User: A phenylalanine in a loop of the target, a glutaredoxin-like protein from Kluyveromyces, lies at the centre of this site. How does the starting minibinder meet it?

Target: MFRNIRKFHSSKILYNISDVQLTLFSKQQCGLCDTAKSVMDQVLQKPDFKDCKYKVVDIMDPENKQWFDKYCFDVPVLHAHNIDNASEGKVEKLFHRFDEKKVQDLVVKIK

Starting binder: MSKKLEEVLREVAEEMKERLRDNIEVVKSAKSEEELKEKYKMALAPFLENYLEEVGVDDEEIFEKYLEILLKEIEKFVKELLAQQ

Predicted starting complex, target first:
């Protein structure tokens, strides 16, 4: 009985990419950050991922002091979470070096 | 091989030292040694995880041992870096 509901429910929920927020924490004059931005551009050009929400946060901007305090030794850092749930325990993260596959796998985990 | 594991410690330490030098104003302006240590410990953990993954090591005891070694080395480096001011 409920097995059909699980199959239907699973396939529909897992593919709602537009509910994913991606946030790249970055700074100027950062080679790894430039590489990460290029990786993000490549991922977001692909049809399956183009509708993800995406923003870049400059940790050196004074308004972003909480992120500077957290990630000044770590940039680039990528966060992924569901736009409806930004609680810290629900945020998936990549640090320092990551390629297209790692980013895509991260997004799929959110679904 | 064992050379890969020794290289992990060297590479993680070198990268962390480079980031500390690039952010010397953060190091100089830290409110306490404990606050600063929490920041670079937070950074060291994912650095170490990434490098151990590259050499195929997934062993919690090795991770913890190496993290402690790195923390001691980075703490010494920070003290030396600040003494140069």
């Amino acid at each position: 009985m409920f097995r059909n509901i699980r199959k239907f429910h699973s396939s529909k929920i897992l593919y709602n990419i537009s509910d994913v927020q991606l946030t790249l924490f970055s700074k100027q004059q950062c080679g790894l950050c430039d590489t990460a931005k290029s990786v993000m551009d490549q991922v977001l050009q692909k049809p399956d991922f183009k509708d993800c929400k995406y923003k870049v946060v400059d940790i050196m901007d004074p308004e972003n002091k909480q992120w500077f305090d957290k990630y000044c030794f770590d940039v680039p850092v990528l966060h992924a979470h569901n736009i409806d749930n930004a609680s810290e325990g629900k945020v998936e993260k990549l640090f320092h070096r990551f390629d297209e596959k790692k980013v895509q796998d991260l997004v799929v985990k959110i679904k | 091989m064992s050379k890969k594991l020794e290289e992990v410690l060297r590479e993680v330490a070198e990268e962390m030292k480079e980031r500390l030098r690039d952010n010397i104003e953060v190091v100089k302006s830290a409110k306490s040694e404990e606050e600063l240590k929490e920041k670079y410990k937070m950074a060291l953990a994912p650095f170490l995880e990434n490098y151990l993954e590259e050499v195929g090591v997934d062993d919690e005891e090795i991770f913890e041992k190496y993290l402690e070694i790195l923390l001691k080395e980075i703490e010494k480096f920070v003290k030396e870096l600040l003494a140069q001011q």

Model: That residue is Phe73, and the binder surrounds it with Met16, Leu20, Asn23, Val26, Leu36, Lys39, Tyr40 and Ala43. The structures and every effect on binding described here come from computation, not measurement. Each step edits the template, the best binder so far.

User: What happens with Leu20 to Phe, in the first helix?

Model: The predicted effect is negative. The new ring touches target Phe73, as leucine did, but binder Met16, Leu36 and Tyr40 all lose hold of it. The extra bulk probably disturbs the pocket.

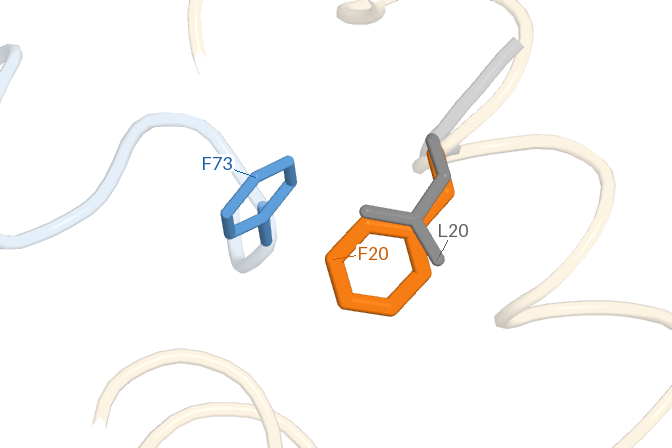
Leu20 to Phe beside target Phe73, with the old side chain gray, the new one orange and target residues blue. These views use one predicted model apiece and draw its polar contacts as dashes; the text follows the consensus of the predictions, so the two can differ.

User: And Ala43 to Leu, in the third helix?

Model: Strongly negative in the prediction, with no reliable placement of the binder. Alanine sits directly against target Phe73, where there may be no room for leucine.

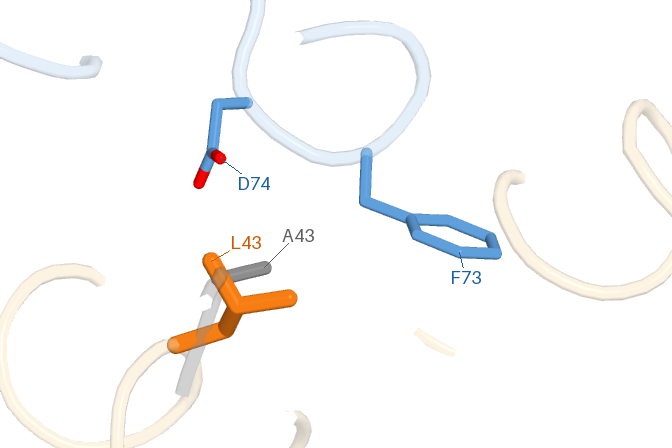
Ala43 to Leu, with target Phe73 and Asp74.

User: What about Arg19 to Lys, in the first helix?

Model: The predicted effect is very negative, and the binding mode becomes uncertain. Arginine hydrogen-bonds to the backbone of target Phe73 and Val75. Lysine keeps the charge, but its single amino group presumably cannot replace arginine's broad set of donors.

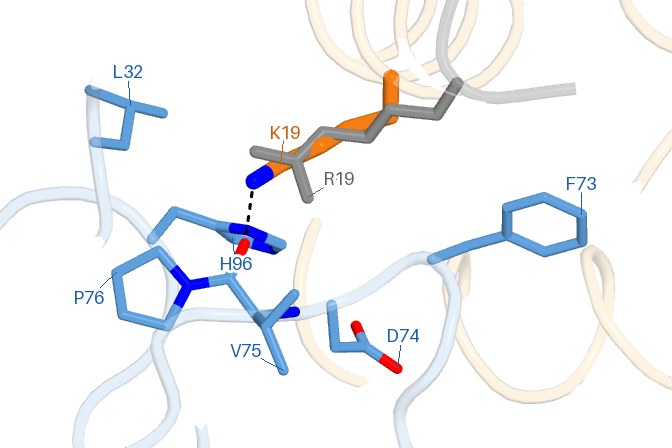
Arg19 to Lys, with target residues including Phe73, Asp74 and Val75.

User: Arg19 to Met together with Phe47 to Tyr?

Model: This pair has a large negative predicted effect and yields no trustworthy complex. Methionine cannot make arginine's backbone bonds, while tyrosine adds a hydroxyl to a ring that lay against target His96. Losing arginine could explain it, but the edits are not separated.

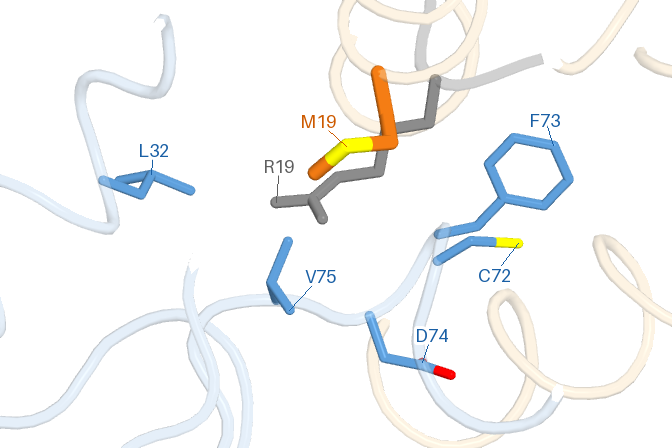
Arg19 to Met, with target residues including Phe73 and Val75.

User: How does Pro46 to Asn fare, in the third helix?

Model: The predicted effect is positive, and Asn46 enters the template. Proline rested on target Phe95 and His96. Asparagine keeps the Phe95 contact and donates a hydrogen bond to target Asp74, which likely accounts for the gain.

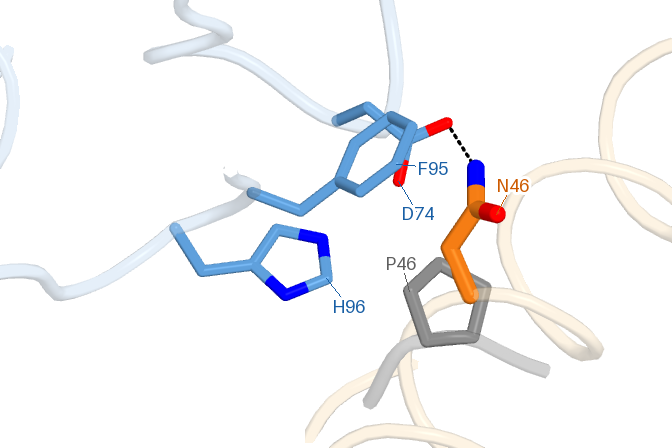
Pro46 to Asn, with target Asp74, Phe95 and His96.

User: Next, Val26 to Ile, in the second helix?

Model: It comes out positive in the prediction and is carried forward. In the template, valine touches target Phe68 and Phe73; isoleucine also reaches Met60 and Cys72. Binder Val27 now meets Phe73 too. One added carbon seems to fill this hydrophobic patch better.

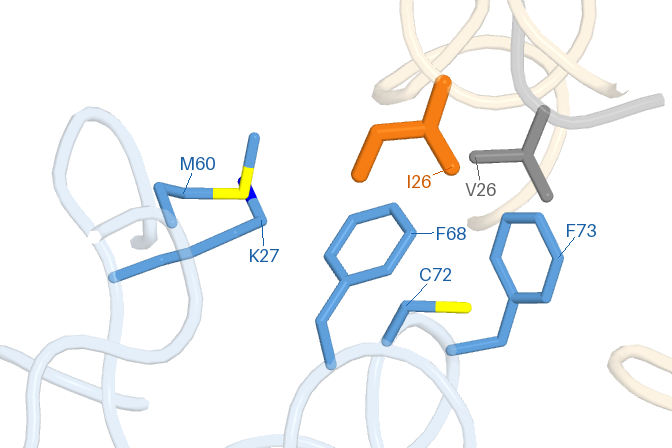
Val26 to Ile, with target Lys27, Met60, Phe68, Cys72 and Phe73.

User: What of Lys39 to Trp with Met42 to Asn, both in the third helix?

Model: Together their predicted effect is positive, so the template takes both. Tryptophan covers target Phe68, Asp69, Cys72 and Phe73, as lysine did, but trades the salt bridge to Asp69 for a hydrogen bond. Position 42 exchanges contact with target Lys70 for a hydrogen bond to the Asp69 backbone. Binder Arg19 also gains a bond to the target's Asp74 backbone. This step alone cannot divide the credit.

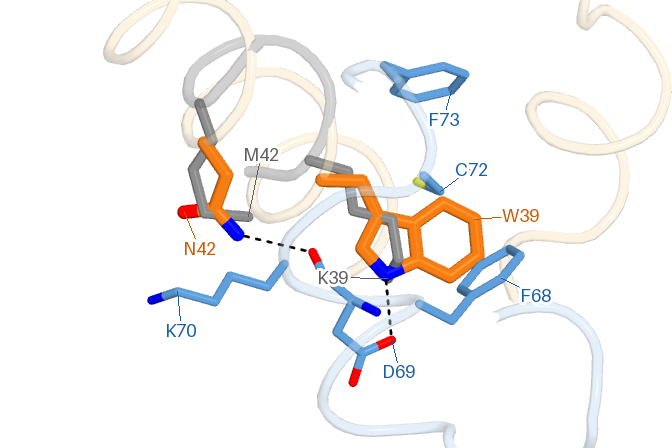
Lys39 to Trp and Met42 to Asn, with target Phe68, Asp69, Lys70, Cys72 and Phe73.

User: And Trp39 to Lys by itself?

Model: The reversal has a negative predicted effect, so tryptophan contributes in its own right. Lysine regains the salt bridge to target Asp69 but misses Phe68, and binder Arg19 loses its Asp74 bond. A broad aromatic face appears to be worth more here than a charge pair.

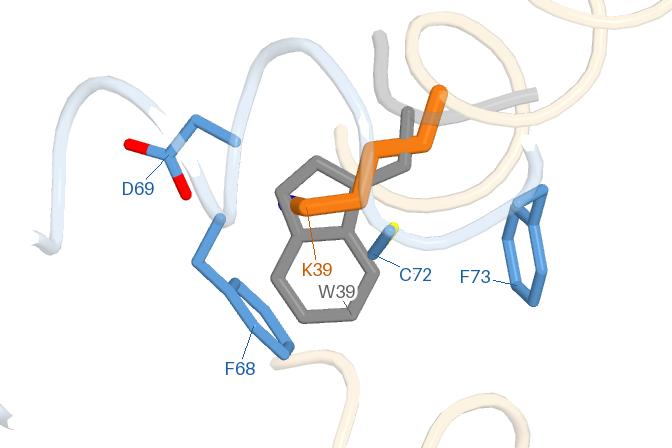
Trp39 to Lys, with target Phe68, Asp69, Cys72 and Phe73.

User: What does Phe47 to Ile do, in the third helix?

Model: The predicted effect is neutral, and the template keeps phenylalanine. Both side chains lean on target His96, so that contact apparently needs no ring.

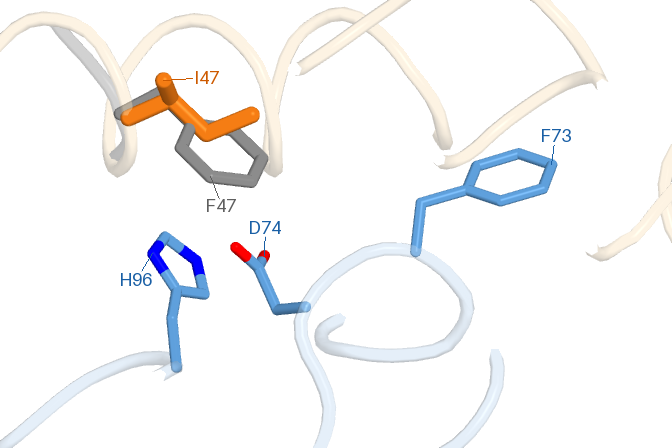
Phe47 to Ile, with target Phe73, Asp74 and His96.

User: Met16 to Ile plus Phe47 to Asn?

Model: Neutral overall in the prediction, and neither is kept. Position 16 loses steady contact with target Phe73, while position 47 leaves His96 to hydrogen-bond with Asp74. Either both positions are tolerant, or a loss and a gain cancel.

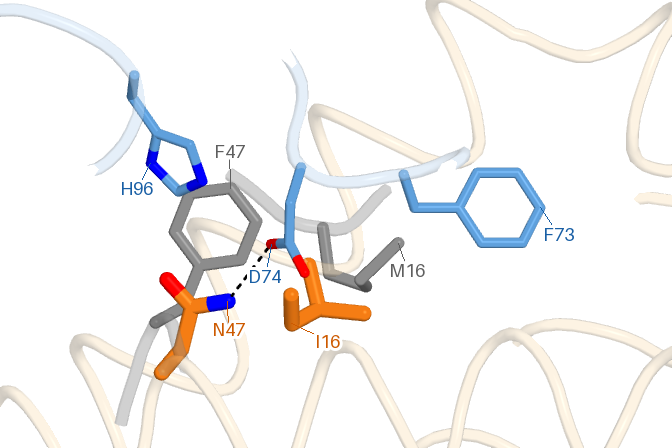
Phe47 to Asn and Met16 to Ile, with target Phe73, Asp74 and His96.

User: How about Ile26 to Leu with Asn46 to Gly?

Model: The predicted effect is sharply negative. Leucine keeps target Cys72 and Phe73 but loses Lys27 and Phe68. Glycine gives up the Asp74 hydrogen bond, only grazes Phe95, and may loosen the helix. Either edit, or both, could be responsible.

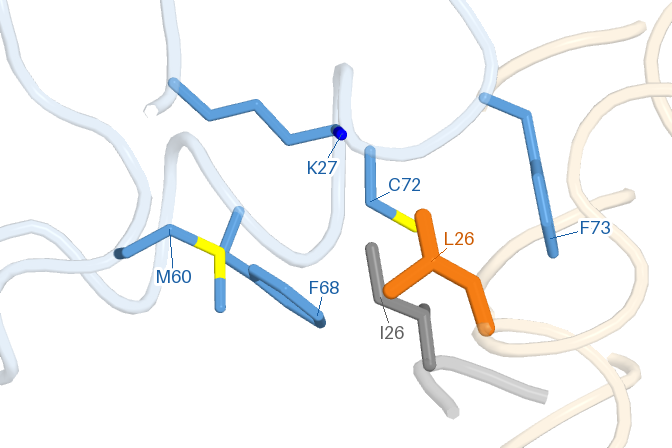
Ile26 to Leu, with target Lys27, Met60, Phe68, Cys72 and Phe73.

User: Glu15 to Gln, in the first helix, alongside Asn42 to Gln?

Model: Their combined predicted effect is negligible, so the template stays. Position 15 loses its salt bridge to target Arg97, and position 42 swaps its bond to the Asp69 backbone for contact with Lys70. Neither polar link looks essential.

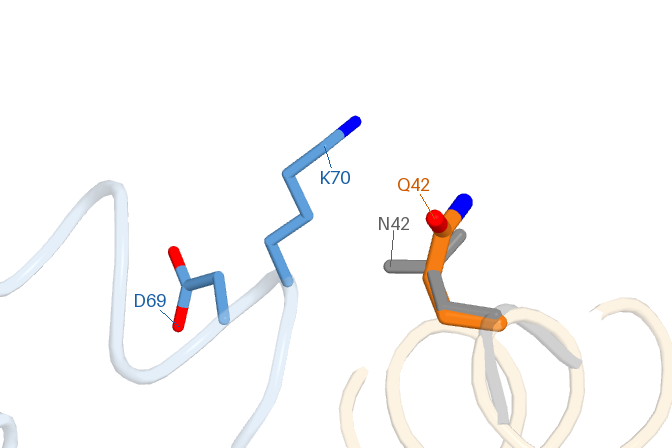
Asn42 to Gln, with target Asp69 and Lys70.

User: And Asn42 to Gly?

Model: Again the prediction is neutral, and asparagine remains. Glycine drops the bond to the target's Asp69 backbone and merely brushes Asp74. That suggests tryptophan supplied most of the earlier paired gain.

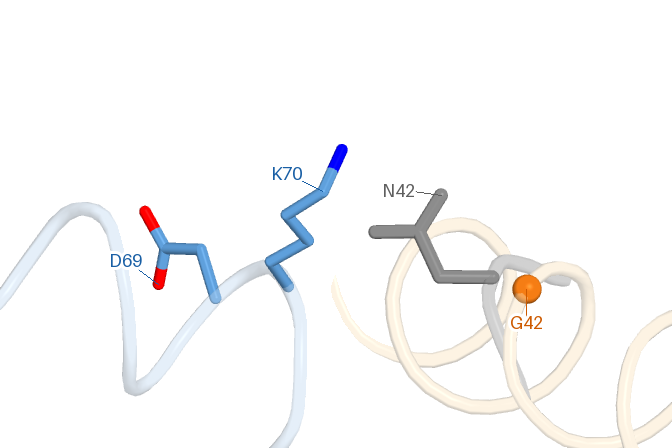
Asn42 to Gly, with target Asp69 and Lys70.

User: What follows from Asn23 to Leu, in the loop after the first helix, with Ala43 to Ser?

Model: A large negative predicted effect, and the binder shifts on the target. Leucine touches target Lys27, Cys72 and Phe73 but cannot make asparagine's hydrogen bond to Lys27. Serine still meets Phe73, though it brings a hydroxyl into a hydrophobic spot. Binder Ile26 also loses target Lys27 and Cys72. The damage cannot be assigned to one edit.

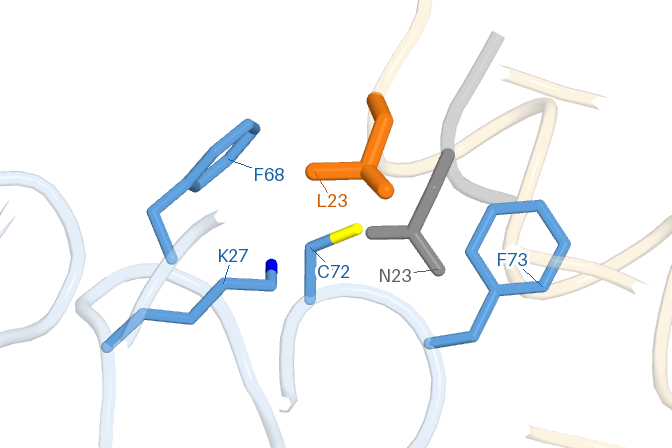
Asn23 to Leu, with target Lys27, Phe68, Cys72 and Phe73.

User: What about Glu35 to Arg, in the third helix?

Model: The predicted effect is about neutral, and the edit is not adopted. Glutamate forms a salt bridge with target Lys65 but lies near the like-charged Asp69. Arginine removes both interactions and puts its own positive charge near Lys65. The contacts do not fully explain why this costs so little.

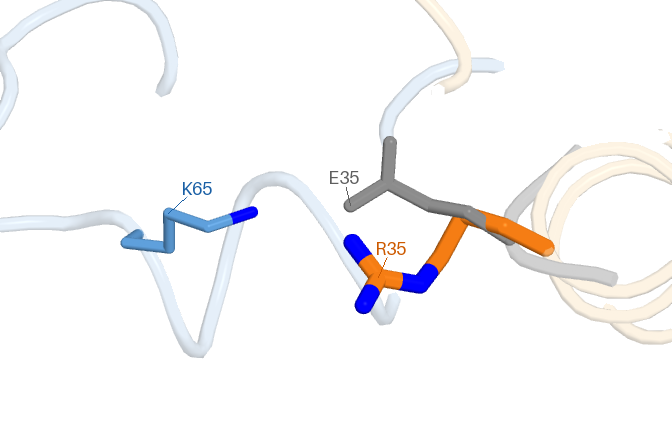
Glu35 to Arg, with target Lys65.

User: And Ala43 to Glu?

Model: Heavily negative, by prediction, with no dependable bound arrangement. Where alanine fits against target Phe73, glutamate would bring both bulk and charge. As with leucine, crowding is a plausible cause.

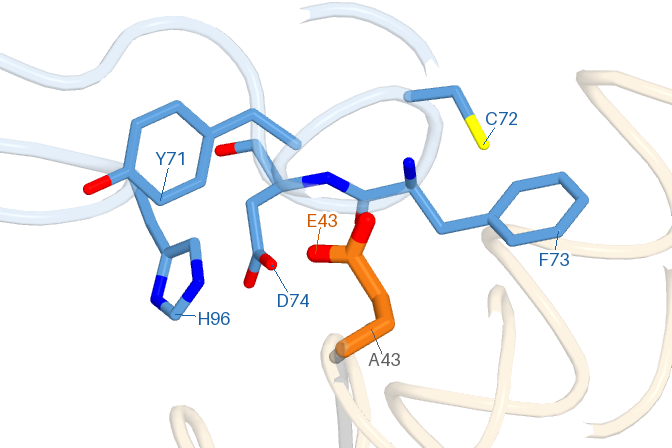
Ala43 to Glu laid onto the template's pose, with target residues including Phe73 and Asp74.

User: Which design is best overall?

Model: The one carrying Val26 to Ile, Lys39 to Trp, Met42 to Asn and Pro46 to Asn. It is predicted to bind far better than the start, with a confidently modelled interface.

Final binder: MSKKLEEVLREVAEEMKERLRDNIEIVKSAKSEEELKEWYKNALANFLENYLEEVGVDDEEIFEKYLEILLKEIEKFVKELLAQQ

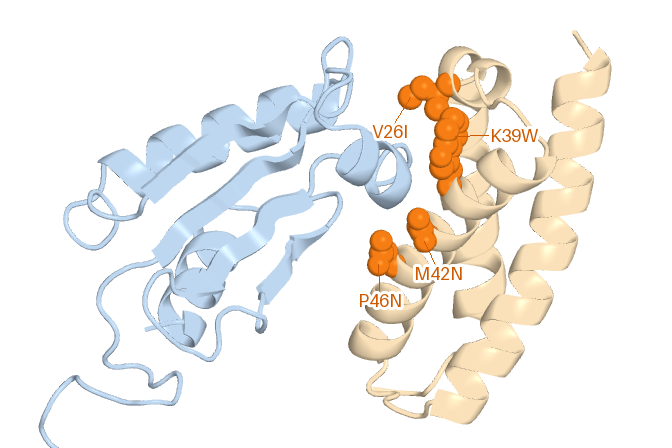
The whole final complex, with the target pale blue, the binder pale orange and side chains that differ from the start as orange spheres.

User: So what does this target want from a binder?

Model: The predictions favor a close-fitting, mostly hydrophobic pocket around target Phe73, with leucine at binder position 20 and a small alanine at 43. Ile26 and Trp39 extend that surface over the target's Phe68 and Cys72. They also favor well-placed hydrogen bond donors: Arg19 for the target backbone from Phe73 to Val75, and Asn46 for Asp74. Binder Asn23, bonded to target Lys27, is prudent to keep, although it was never changed alone.

Binder positions 35, 42 and 47 look tolerant, as do 15 and 16 on the evidence of paired edits. What the predictions disfavor is extra bulk at 20, bulk or charge at 43, replacing Arg19 even with lysine, and giving up Trp39 for a salt bridge.